# Fitting a helical minibinder to a phage tail tube protein

A binder at this site must cover nonpolar side chains and exposed backbone without stranding nearby acidic groups away from water or a bonding partner. The target is a phage tail tube protein from Bacillota, and the binder has 66 residues and three helices.

Target sequence: MSGTGLLSKGITLGYKATSGATSYTDIPDLQEIPDMGGDPEKVEVTTLADGAKRYIQGVTDYGDLEFKFLYDNSSANSGYRVMKGLAATKNIYPFMVTFPDDTTFAFSASVSVKVASAKTNEALTFSAKLTLNTDIEVTDPTAGS

Starting binder: SSELQRDMRDFIRFIQNASPEEIKAWREYRRKNYGPLLAAGKMNVSKLLRAFREWRAERAAERRRQ

In silico complex, binder last:
Amino acid sequence: MSGTGLLSKGITLGYKATSGATSYTDIPDLQEIPDMGGDPEKVEVTTLADGAKRYIQGVTDYGDLEFKFLYDNSSANSGYRVMKGLAATKNIYPFMVTFPDDTTFAFSASVSVKVASAKTNEALTFSAKLTLNTDIEVTDPTAGS
Amino acid sequence: SSELQRDMRDFIRFIQNASPEEIKAWREYRRKNYGPLLAAGKMNVSKLLRAFREWRAERAAERRRQ
């Protein structure tokens, strides 16, 4: 499953840093997006290992989305610096994935960051795991909008 | 499910590689056939992927007739 990421060509990830922001700020250095096609219909019980979670229906587990970025710690506004900063706050932020046809996937999530091991012949990357606090809302930019 | 994952990959491949004319045709199909869901705020990822699969099937049928 770890090898199922999709190349980000023409696709962007943005976020809102403050409650006053009216637009999303693109996060640079995105390399891969996760598979976002999952259906939230879950009737299977989450295990008791999750502590207080014990349910058959009615529980909304939106899951995690793992985005891969090129690692760049030499630039103050790099994707790594942005994501590391968001992770350090432990807050929930609005995010938006924008596709080349202007379709958007909007959701809110908290962030954790994991730097990938360097591999010979590849640029160093890191993963930002976005733990969803909401479902994904699709917006369709129509001509009459 | 593996069907939705395949649909998502097909959608991404299309969006990244399609001509402006093809993207315009897809957007028109989506508006025409799923406009009420969009207006009600009820479009989600699975419904989007279903719409895309249906549109692709119709386009394939039209190409065979030309």

All structures and binding outcomes here are computed predictions, not measurements.

Initially, binder helix 1 lies across target M36, G37, F99 and F105 and reaches the target loop around K9. Helix 2 meets target D101 and D140, while the following loop and helix 3 sit against target V138.

Each step is compared with the baseline, the best design so far. Residues belong to the binder unless identified as the target's.

## Polar contacts with the target's loops

Step 1. How would Q16D, in helix 1, change the interaction with the target?

Prediction: It would weaken it greatly, so Q16 stays. Glutamine hydrogen-bonds to the backbone of target L7 and K9, whereas aspartate only grazes that lysine. Shorter and unable to donate a hydrogen bond, aspartate probably cannot hold this loop. A new salt bridge from R9 to target D35 does not compensate.

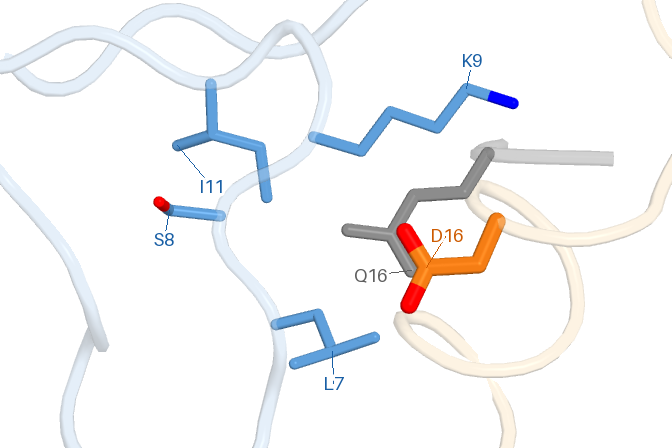
Q16D near target L7, S8, K9 and I11, with the old side chain gray, the new one orange and target residues blue. Throughout, dashed lines are the polar contacts of just the one model drawn; some don't hold up in repeat predictions, and the text doesn't count them.

Step 2. Would trading the baseline for the R27Y variant, altered in helix 2, improve binding?

Prediction: No, a large setback. R27 only brushes target D101, yet with tyrosine the binder cannot be placed reliably. The positive charge may matter near target D101 and D140 even without close contact.

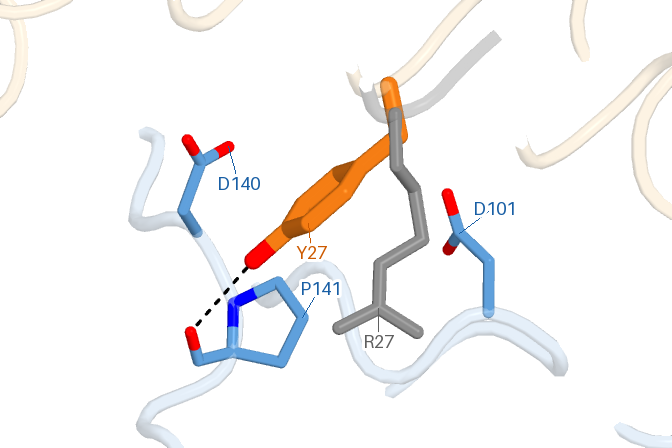
R27Y beside target D101, D140 and P141.

Step 3. Rank R27F against the baseline: which binds more strongly?

Prediction: The baseline, by far. Phenylalanine rests against target P141, but W26 loses its hydrogen bond to target D101. Added nonpolar contact seems a poor exchange for charge in this acidic neighbourhood.

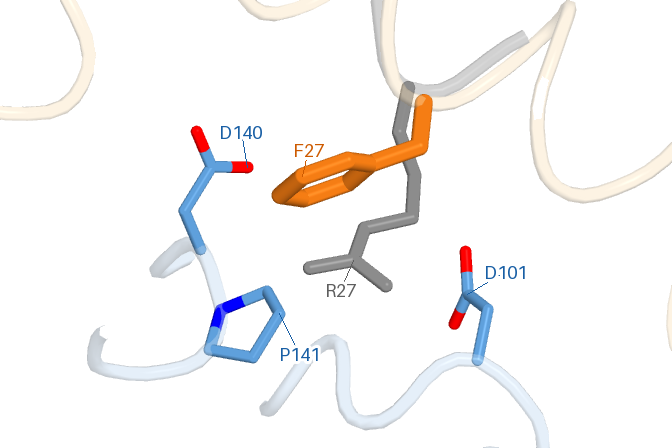
R27F with target D101, D140 and P141.

Step 4. Weaker or stronger: the binder with R27N?

Prediction: Much weaker, with no dependable binding geometry. Polarity alone apparently cannot replace arginine. All three replacements remove a long, positive side chain, which may explain their shared outcome. R27 stays.

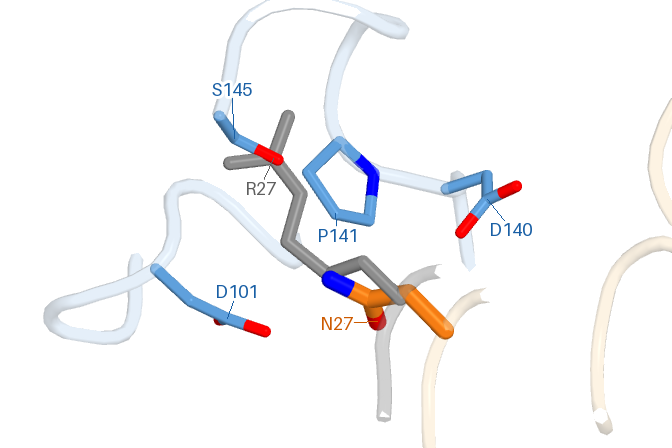
R27N near target D101, D140, P141 and S145.

## Helix 1 and the target's C-terminal strand

Step 5. How would M8I, in helix 1, change the interaction?

Prediction: It would weaken it, and the swap is dropped. Methionine touches target M36, G37, F99 and F105, while isoleucine keeps only target M36. The shorter, branched side chain seems unable to reach the aromatic rings.

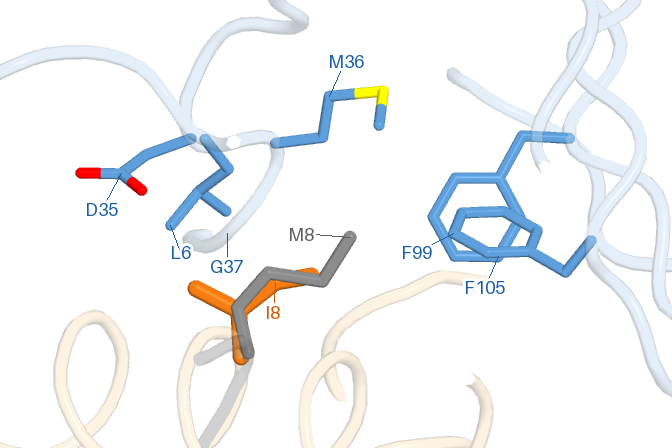
M8I among target L6, D35, M36, G37, F99 and F105.

Step 6. Would adopting L38Y, in helix 2, improve on the baseline?

Prediction: Yes, an improvement, and it becomes the baseline. Leucine meets only target D140, whereas tyrosine lies along target V138, T139 and D140. Its broad ring plausibly covers the end of this strand better, outweighing the packing that R30 loses against target D140.

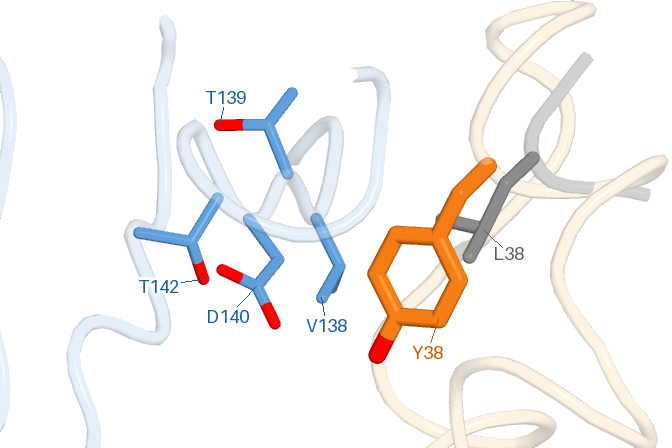
L38Y alongside target V138, T139, D140 and T142.

Step 7. Which binds more strongly, the Q16Y variant or the baseline?

Prediction: The baseline, by a wide margin. Here Q16 rests against target K9. Tyrosine keeps that contact and adds a backbone hydrogen bond there, plus packing against target I11. However, Q5 loses target D35 and Y38 loses target V138, suggesting that accommodating the ring disturbs the fit elsewhere.

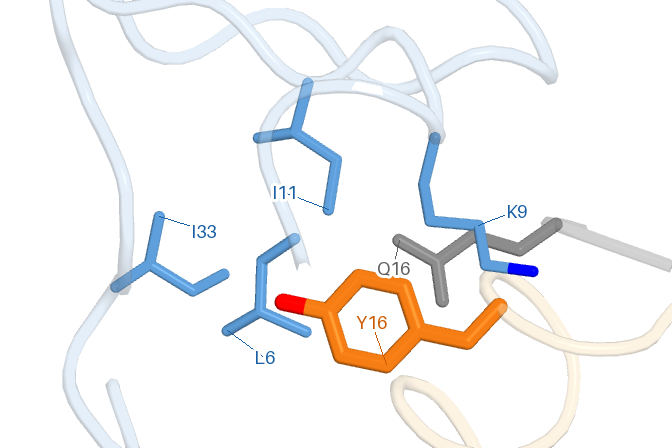
Q16Y near target L6, K9, I11 and I33.

Step 8. Weaker or stronger: the binder with M43F, in the loop before helix 3?

Prediction: Far weaker, so M43 stays. Methionine lies against target V138, and their backbones share a hydrogen bond. A rigid ring may not fit this close approach, but the variant's placement is too uncertain to confirm that.

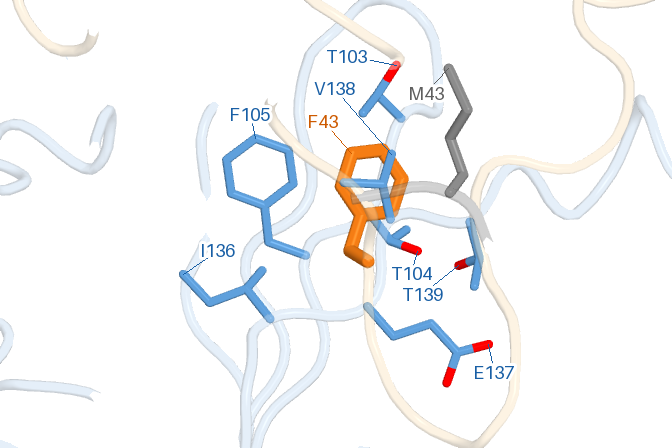
M43F laid onto the baseline's pose, with target T103, F105 and I136 through T139.

## Helix 3 and the patch around target F99 and F105

Step 9. How would M43V together with L48V, in helix 3, change the interaction?

Prediction: They would weaken it greatly, and neither is kept. In the baseline, both residues touch target V138 and L48 also meets target F105. The variant has no reliable docked arrangement. Valines may be too short to fill this space, though neither swap can be blamed separately.

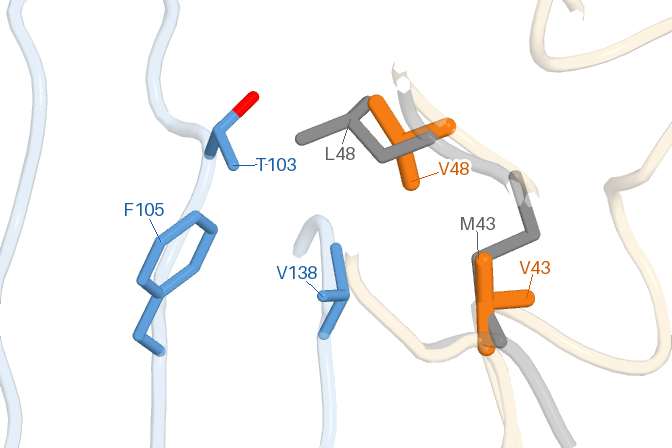
M43V and L48V laid onto the baseline's pose, with target T103, F105 and V138.

Step 10. Would replacing the baseline with the L48F variant improve binding?

Prediction: Yes, and F48 is carried forward. Phenylalanine retains target F105 and V138 and also reaches target T103, probably filling the space over these strands more fully. Elsewhere, N44 gains a hydrogen bond to target D135 while W26 loses its bond to target D101, so the effect may not be purely local.

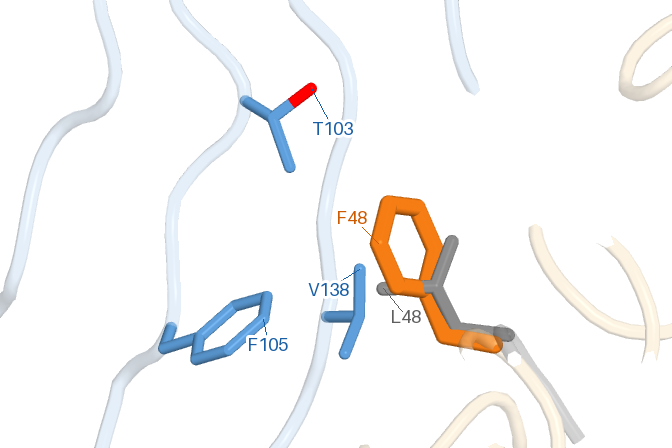
L48F against target T103, F105 and V138.

Step 11. Rank F48W against the baseline: which binds more strongly?

Prediction: The baseline, by a long way. Tryptophan touches the same target T103, F105 and V138, so the contacts do not explain the drop. Its larger ring system may exceed the room available.

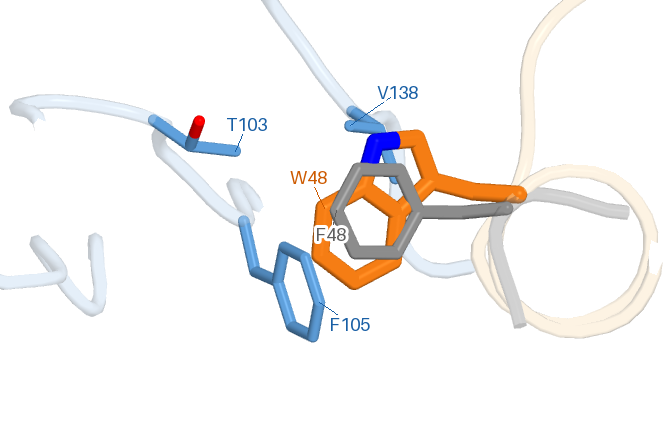
F48W against target T103, F105 and V138.

Step 12. Weaker or stronger: the binder with I15V, in helix 1?

Prediction: Neither, and I15 stays. Valine keeps target P100 and D101 and adds target F99, while R27 and R30 gain hydrogen bonds without evident net benefit. Either branched, nonpolar side chain seems adequate.

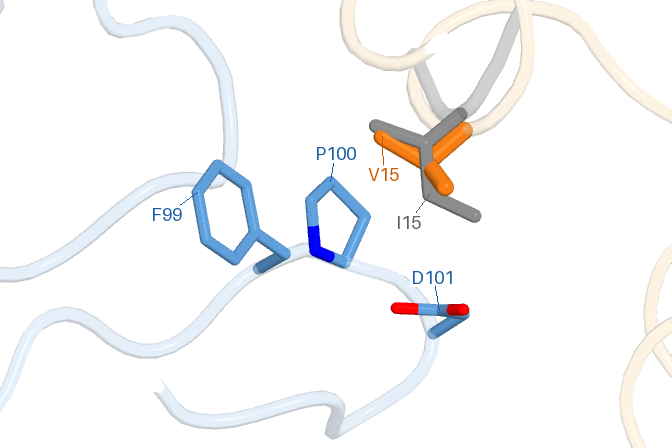
I15V beside target F99, P100 and D101.

Step 13. How would V45F, in helix 3, change the interaction?

Prediction: It likely wouldn't, so V45 remains. Valine already meets target M36, G37, F105 and I136. The variant adds contact with target Y62 and a hydrogen bond between its backbone and that of target I136. There appears to be room for a ring, but the extra contacts leave predicted binding about the same.

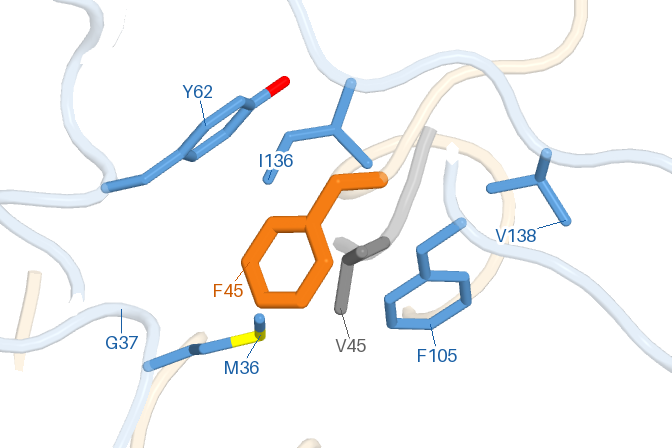
V45F among target M36, G37, Y62, F105, I136 and V138.

## The face of helix 1 and the flanking contacts

Step 14. Would combining F11Y in helix 1 with R30N in helix 2 improve on the baseline?

Prediction: No, it is a sideways move, and neither is kept. Y11 preserves contact with target F99 and adds a hydrogen bond to target D101, while N30 gives up the salt bridge to target D140. Gain and loss may cancel, or both may be small.

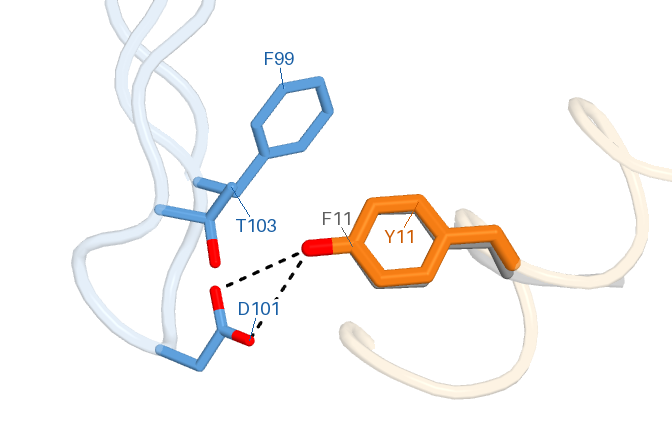
F11Y near target F99, D101 and T103.

Step 15. Rank the variant with M8F and, in helix 2, A39R against the baseline: which binds more strongly?

Prediction: The variant appears stronger, and both swaps enter the baseline. F8 keeps methionine's contacts with target M36, F99 and F105 and extends to target L6, I33 and D35. Position 39 makes no lasting contact before or after. The ring's fit in this largely nonpolar patch is the likelier explanation, but the swaps are not separated, and added positive charge could help near an acidic surface.

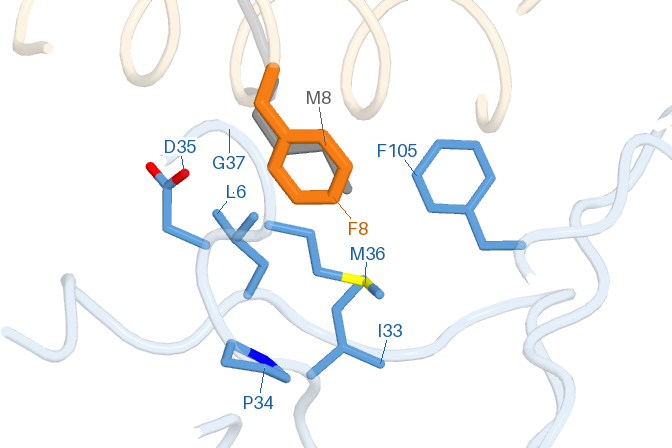
M8F among target L6, I33, D35, M36 and F105.

Step 16. Weaker or stronger: the binder with L4M, early in helix 1?

Prediction: Neither, so L4 stays. Both residues rest on target G37. Glycine offers only backbone to cover, which either seems to do equally well.

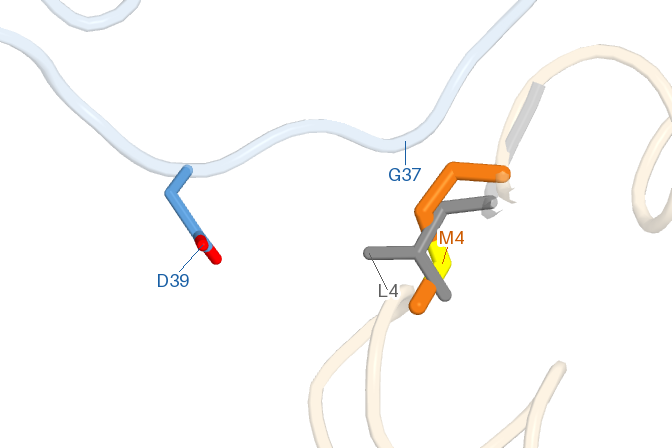
L4M beside target G37 and D39.

Step 17. How would the loop swap M43L change the interaction?

Prediction: It would weaken it, so M43 is retained. Leucine preserves both the packing and the backbone hydrogen bond with target V138, but Y38 loses target V138 and T139. Methionine's flexible, unbranched chain may help seat the tyrosine on that strand.

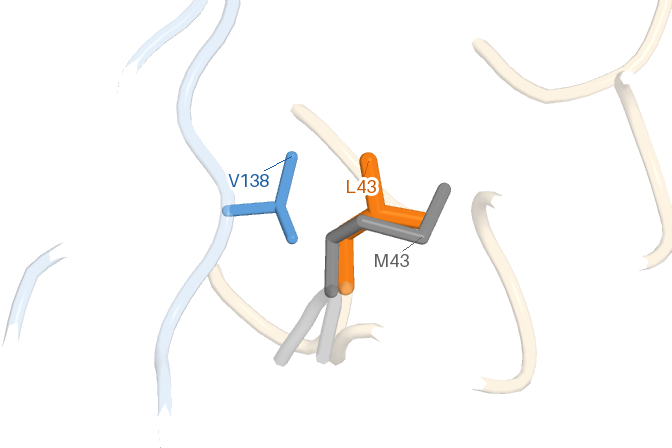
M43L next to target V138.

Step 18. Would exchanging the baseline for the F8I variant improve binding?

Prediction: No, a large setback. Of the ring's broad footprint, isoleucine retains only target M36, and the binder shifts on the target. Because R39 is still present, this supports an anchoring role for position 8, although it does not compare phenylalanine directly with methionine.

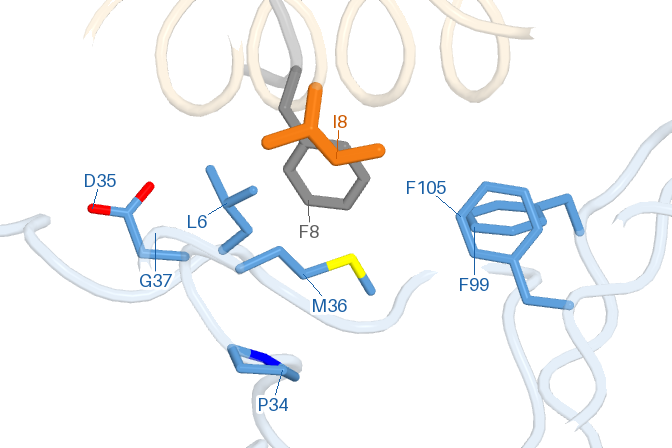
F8I among target L6, D35, M36, F99 and F105.

## The interface as a whole

The best design carries M8F, L38Y, A39R and L48F. It is predicted to bind far better than the starting binder, and its interface is modelled with confidence.

Final binder: SSELQRDFRDFIRFIQNASPEEIKAWREYRRKNYGPLYRAGKMNVSKFLRAFREWRAERAAERRRQ

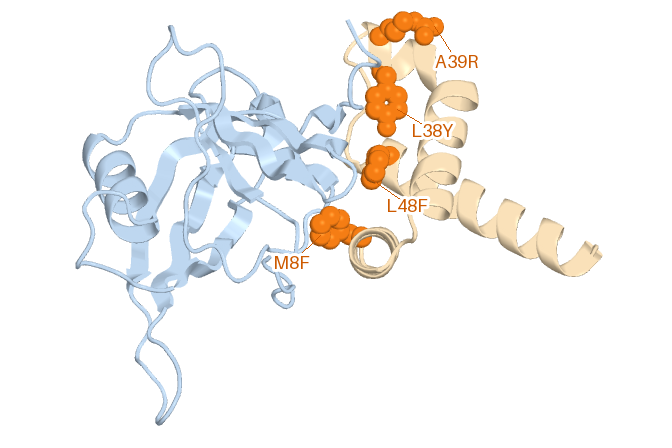
The final complex, with the target pale blue, the binder pale orange and side chains that differ from the start as orange spheres.

The predictions favor aromatic rings at positions 8, 38 and 48. F8 spans the nonpolar patch around target M36, F99 and F105, Y38 lies along target V138 to D140, and F48 covers target T103, F105 and V138. Shape appears to matter, since isoleucine at 8 and tryptophan at 48 are both disfavored.

Around these rings, they favor glutamine at 16 for the backbone of target L7 and K9, arginine at 27 beside target D101, and methionine at 43, where the binder's backbone pairs with target V138. They argue against aspartate or tyrosine at 16, uncharged replacements at 27, and phenylalanine or leucine at 43. Positions 4, 15 and 45 accept the nonpolar alternatives tried, without gain. Overall, the modelled target rewards fuller packing where it leaves the binder's hold on the loops and the C-terminal strand largely intact.